Nanobody design against a BrnT family toxin

The target is a BrnT family toxin from Pseudomonadota, possibly a single domain of it.

Target sequence: MKITFDPHKNARNRQKQGIDLAEIEAVFYDPYAITIEDLDHDEERFVTIGQDHLGRVVIVAYHYRGNHELRVISARTAQRHERQHDEQEAHHARTR

Starting nanobody, numbered sequentially rather than by an antibody scheme: EVQLVESGGGLVQAGGSLRLSCVASGITIDSHMLAWYRQPPGNERDWVATIIARSVYLADSVKGRFTVSRDNAKNTLYLQMNSLEPEDTATYYCWDLGGQIWGQGTLVTVSS

All structures and outcomes here are computed rather than measured, so real binding may differ.

The first candidate makes the change G98->H in the nanobody's CDR3 and scores above the starting design. The glycine only grazes the target's F28 to P31. The histidine lies against target F28 and A33 and hydrogen bonds to T35 and the F28 backbone. A ring that can both donate and accept hydrogen bonds probably suits this partly polar, previously unfilled spot. This becomes the current lead.

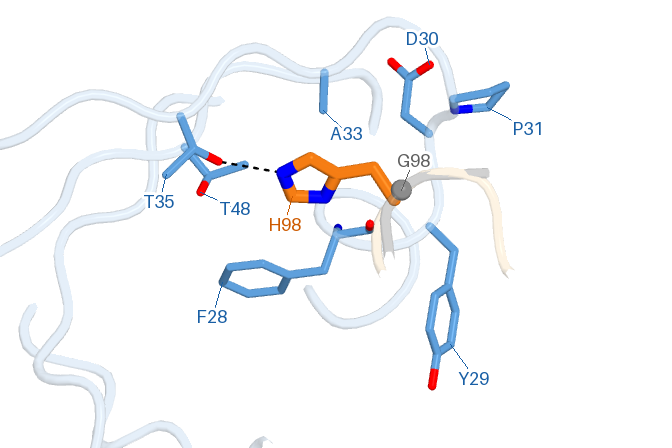
G98->H near target F28, A33 and T35, with the old side chain gray, the new one orange and the target blue. Only one of the repeated predictions is pictured each time, with dashes for its possible hydrogen bonds; only those that persist from model to model count as bonds in the text.

Combining S31->I in CDR1, Y57->M in CDR2 and Q100->V in CDR3 sharply decreases predicted affinity. In the lead, S31 pairs backbone to backbone with target T35, Y57 hydrogen bonds to target E44 and meets F46 and Y64, and Q100 rests on target Y29. Methionine lacks the tyrosine's hydroxyl, but the candidate cannot be placed reliably and no single change can be blamed.

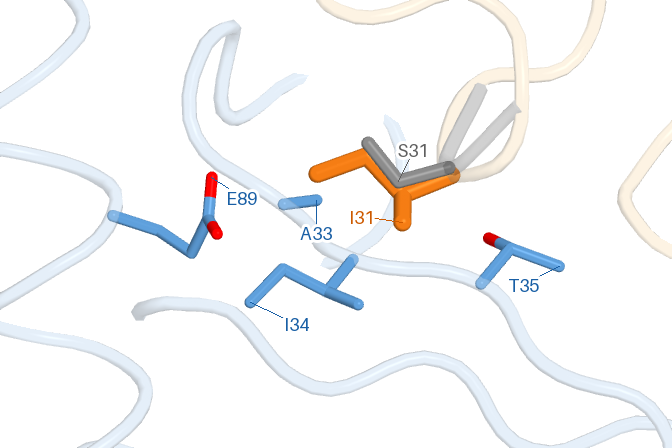
S31->I laid onto the lead's pose, near target I34, T35 and E89.

On its own, Q100->R scores far below the lead. A longer, positively charged side chain replaces the glutamine beside target Y29, and no dependable binding arrangement emerges. The contacts do not explain why.

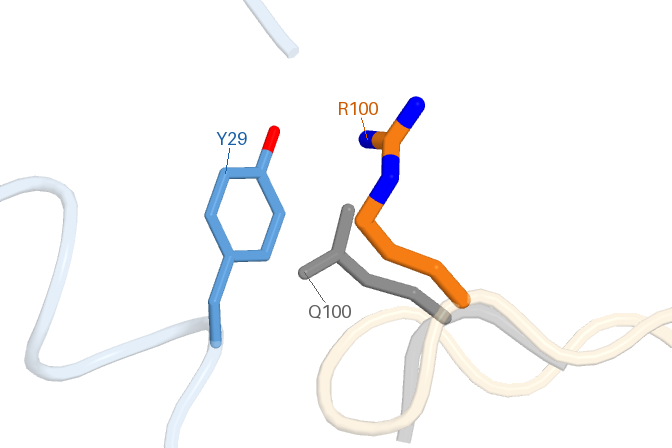
Q100->R laid onto the lead's pose, beside target Y29.

A candidate with S31->I and the CDR2 changes T50->F and I52->V underperforms badly in silico. Nanobody I31 keeps the backbone bond to target T35 and also reaches E89. F50 still touches target Y64 but lacks the threonine's hydrogen bond to it, while V52 keeps target F46 and loses Y64. Nanobody M33 also leaves Y64. A looser hold on that tyrosine may contribute, though the changes are not separated here.

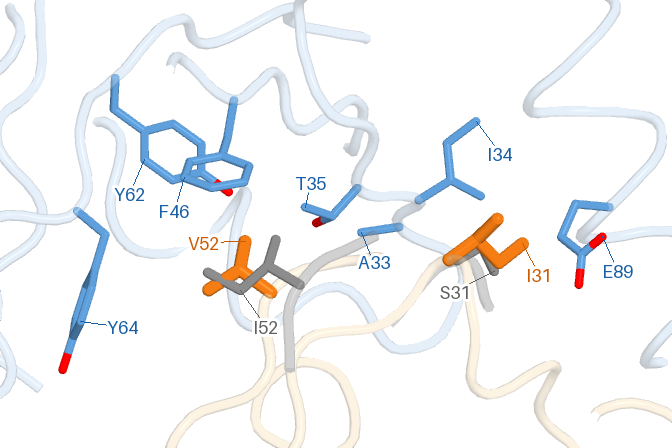
S31->I and I52->V near target I34, T35, F46, Y64 and E89.

With M33->Y in CDR1, predicted affinity decreases steeply. The flexible methionine lies against target T35 and Y64, whereas the tyrosine version has no credible placement. A large, rigid ring may not fit there.

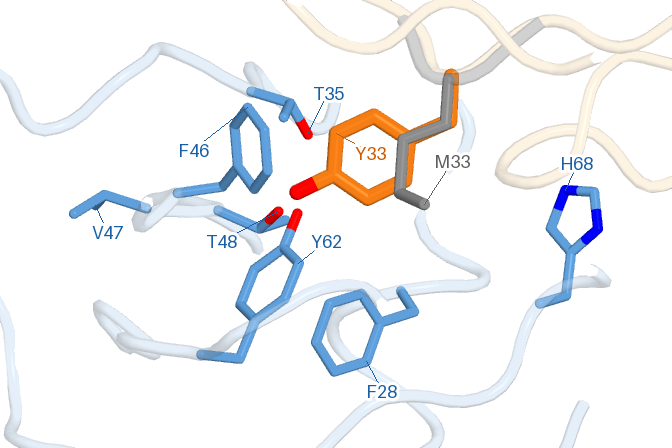
M33->Y laid onto the lead's pose, near target F28, T35 and Y62.

G99->V in CDR3 scores below the lead. Valine makes fuller contact with target P31 than glycine does, but nanobody H98 loses its packing with target F28, L97 with Y29, and M33 with T35. The branched side chain probably nudges the loop away from more useful contacts.

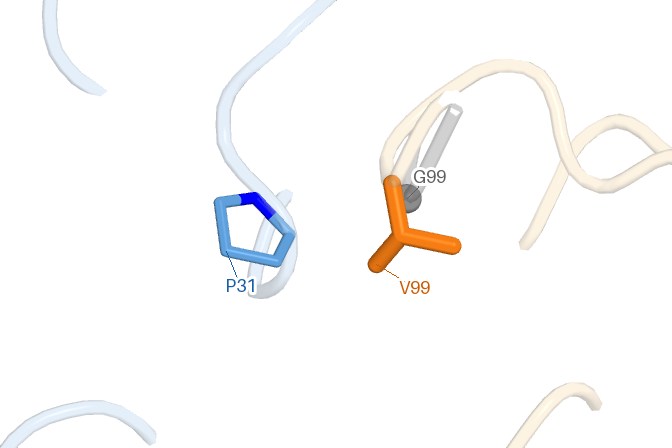
G99->V beside target P31.

Together, M33->S, L97->V in CDR3 and Q100->A greatly decrease predicted affinity. Each shortens a contacting side chain: M33 meets target T35 and Y64, L97 meets M1, Y29 and H68, and Q100 meets Y29. The resulting complex is too uncertain to read, but the combined loss of contact surface is a plausible cause.

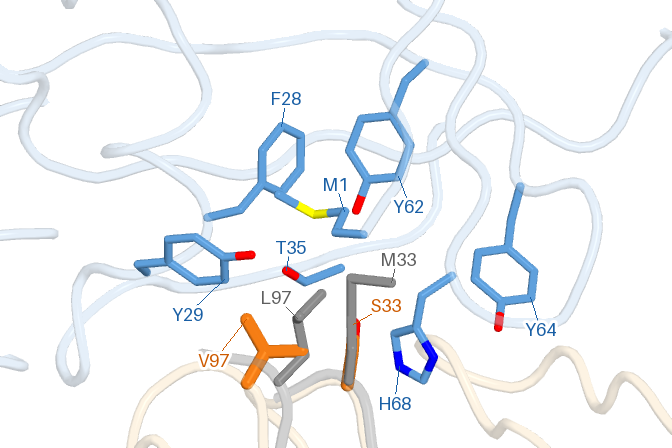
L97->V and M33->S laid onto the lead's pose, near target M1, Y29, T35 and Y64.

T50->W outperforms the lead in silico. The threonine touches and hydrogen bonds to target Y64. Tryptophan gives up that bond but stays against Y64, reaches target M1 and hydrogen bonds to H68. Nearby, nanobody W47 gains target H68, and M33 trades Y64 for L70. The indole's broad face and NH group seem well matched to this mixed aromatic and polar patch. The current lead now carries H98 and W50.

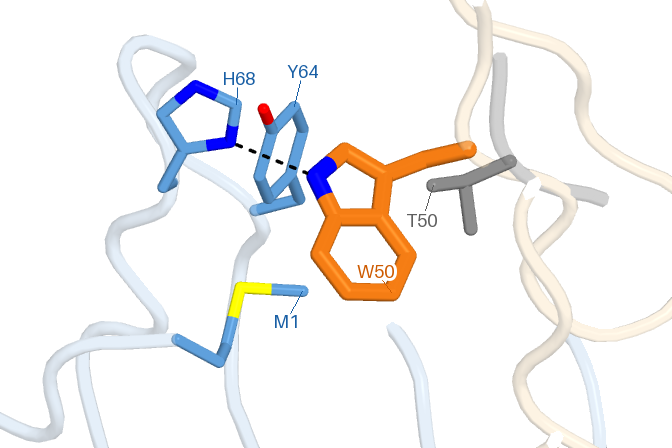
T50->W among target M1, Y64 and H68.

Changing the same position again, W50->V, scores far below the new lead. The nanobody is modelled in a different orientation, with the valine against target I34 instead of M1, Y64 and H68. Valine offers neither the indole's reach nor a side-chain hydrogen bond, which may be why the earlier arrangement is lost.

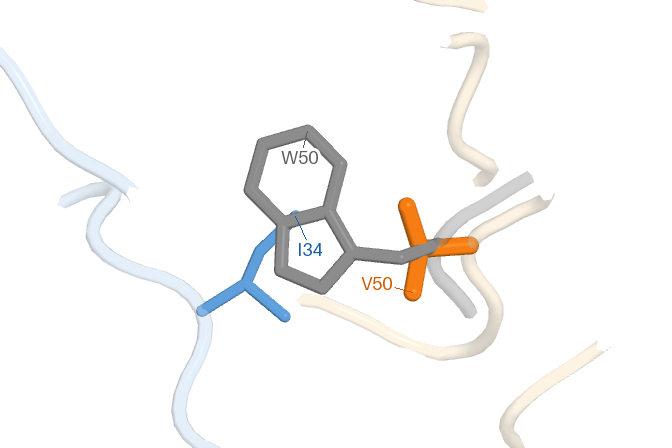
W50->V near target I34, with the old binder laid onto the new pose.

Predicted affinity decreases with L97->V alone. The leucine now spans target M1, F28 and Y29, while the shorter valine misses F28. Nanobody M33 also moves from target T35 to Y62. Leucine's extra length appears useful in this hydrophobic cluster.

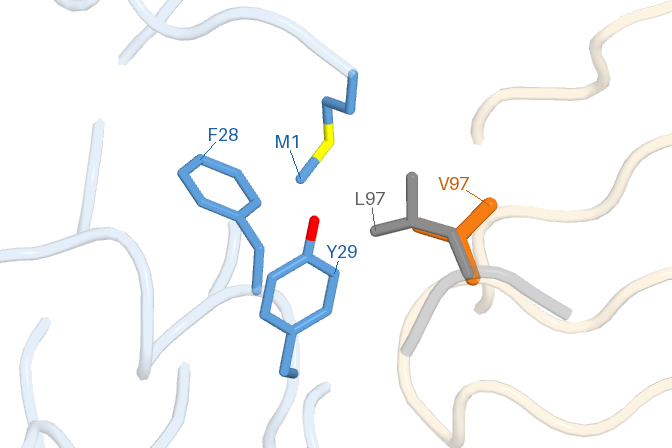
L97->V beside target M1, F28 and Y29.

S55->D in CDR2 underperforms by a wide margin in silico. In the lead, the serine hydrogen bonds to target E37 and touches F46. No trustworthy complex is predicted with aspartate, whose negative charge would probably be repelled by target E37 and nearby E44.

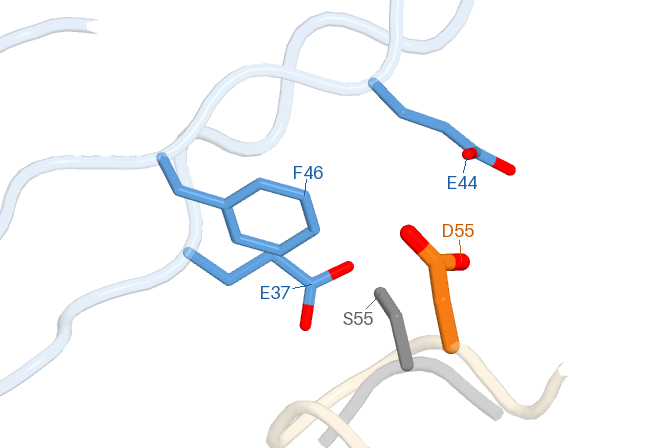
S55->D laid onto the lead's pose, near target E37, E44 and F46.

The set S31->G, S55->R and L97->A also scores far below the lead, and its placement is unresolved. Glycine could loosen the backbone pairing with target T35, and alanine has little to offer target M1, F28 and Y29. Arginine complements the target's glutamates in charge but is much bulkier than serine. Their separate effects are unknown.

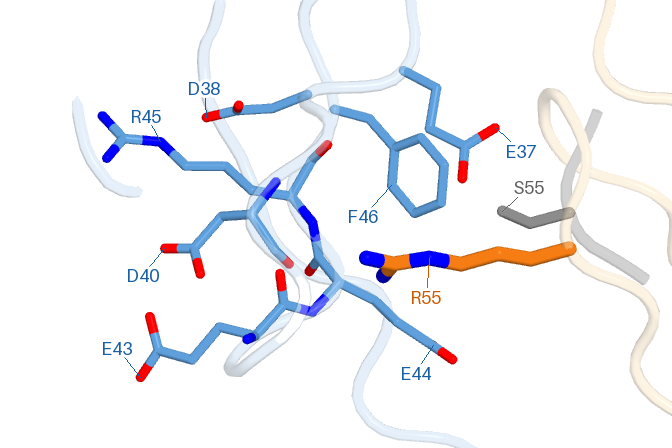
S55->R laid onto the lead's pose, near target E37, D40, E44 and F46.

For A53->L in CDR2 with Y57->M and H98->K, predicted affinity decreases drastically. The candidate enlarges the alanine next to target T35, removes the hydroxyl bonded to target E44, and replaces the ring bonded to target F28 and T35. Any of these could matter, and there is no reliable complex to distinguish them.

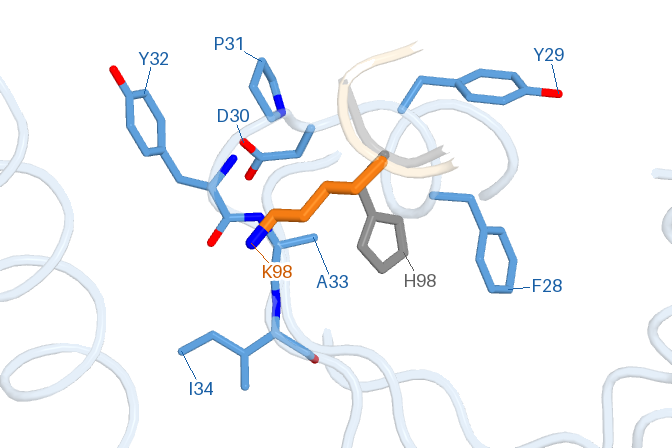
H98->K laid onto the lead's pose, near target F28, P31 and A33.

S55->P scores far below the lead, with no convincing fit to the target. Proline cannot supply the serine's hydrogen bond to target E37, and it constrains the backbone. Taken with the aspartate result, this suggests that the position prefers a small hydrogen bond donor.

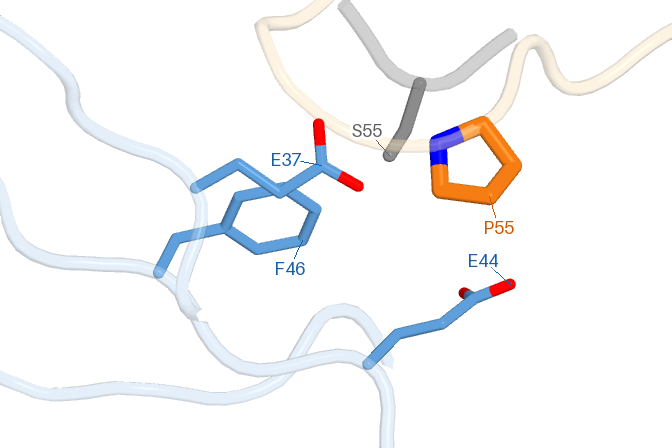
S55->P laid onto the lead's pose, near target E37, E44 and F46.

With D30->S in CDR1, M33->I and Q100->R, predicted affinity increases. Nanobody position 30 only brushes target T35 before and after. I33 keeps target T35 but loses the methionine's contacts with F28 and L70, and R100 rests on target Y29 as glutamine does. Elsewhere, nanobody S31 regains target I34, H32 bonds to the P31 backbone, and A53 shifts from T35 to E37, while S55 loses its bond to E37 and L97 leaves F28.

The added net positive charge may suit the acidic residues around this site, but no one change can be credited. Q100->R alone scores far below an earlier lead, so its effect seems to depend on context. All three changes carry into the current lead.

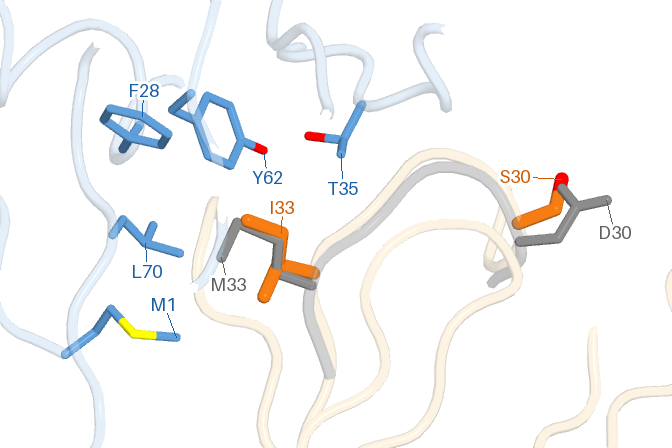
M33->I and D30->S near target F28, T35 and L70.

The combination I33->A, Y57->W and R100->K underperforms heavily in silico. It trims the side chain against target T35, swaps the tyrosine that meets target E44 and Y64 for a larger ring, and shortens the residue beside target Y29. The predicted arrangement is too doubtful to show which matters.

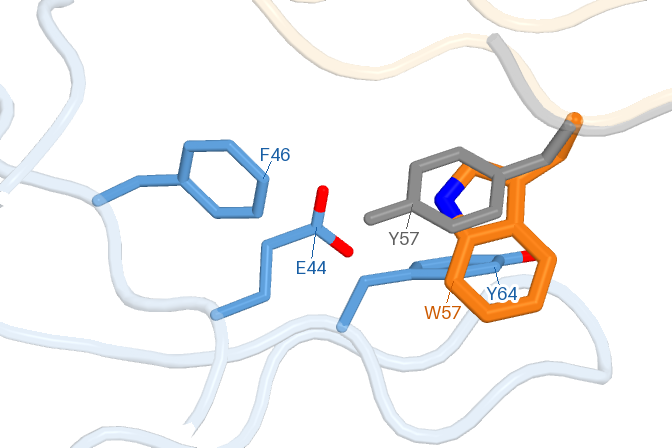
Y57->W laid onto the lead's pose, near target E44, F46 and Y64.

I52->V alone scores about level with the lead. Isoleucine touches target F46 and Y64, while valine keeps only F46. This contact with Y64 therefore seems dispensable here, perhaps because nanobody W50 and Y57 also cover that ring. The lead keeps I52.

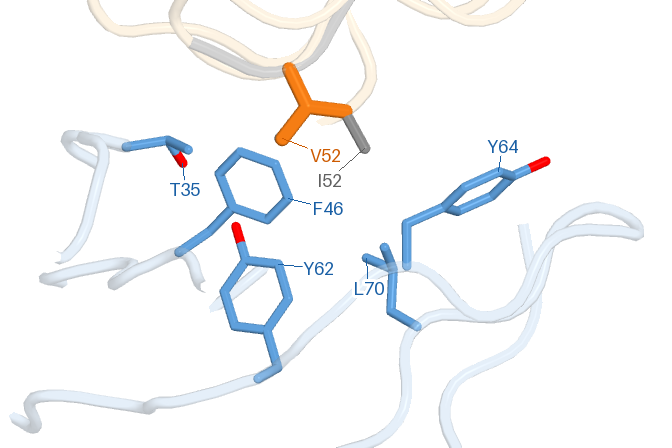
I52->V near target F46 and Y64.

The best design overall carries D30->S, M33->I, T50->W, H98 from G98->H, and Q100->R. It scores far above the starting design, and its interface is predicted with confidence.

Final nanobody: EVQLVESGGGLVQAGGSLRLSCVASGITISSHILAWYRQPPGNERDWVAWIIARSVYLADSVKGRFTVSRDNAKNTLYLQMNSLEPEDTATYYCWDLHGRIWGQGTLVTVSS

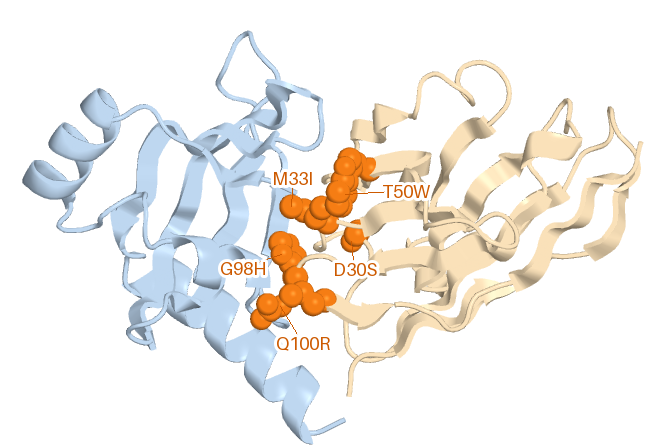
The final complex, with the target pale blue, the nanobody pale orange and side chains that differ from the start as orange spheres.

The predictions favor a binder that covers this target's exposed aromatic residues while hydrogen bonding to the polar groups around them. The clearest gains come from rings that do both: histidine at nanobody position 98, against target F28, A33 and T35, and tryptophan at 50, against target M1, Y64 and H68. Leucine is preferred to valine at 97, beside target M1 and Y29. Position 33 accommodates methionine or isoleucine against target T35, and 52 accepts isoleucine or valine against F46.

In CDR1, the favored design has S31 and H32 hydrogen bonding to the target backbone at T35, P31 and A33. In CDR2 it meets the target's acidic patch with donors and positive charge: R54 forms a salt bridge with E37, and S55 and Y57 bond to E44. Of these, only position 55 is tested alone.

The predictions argue against aspartate or proline at nanobody position 55, tyrosine at 33, valine at 50, and replacing G99 with valine. Arginine at 100 is favored only alongside the other changes of the final design.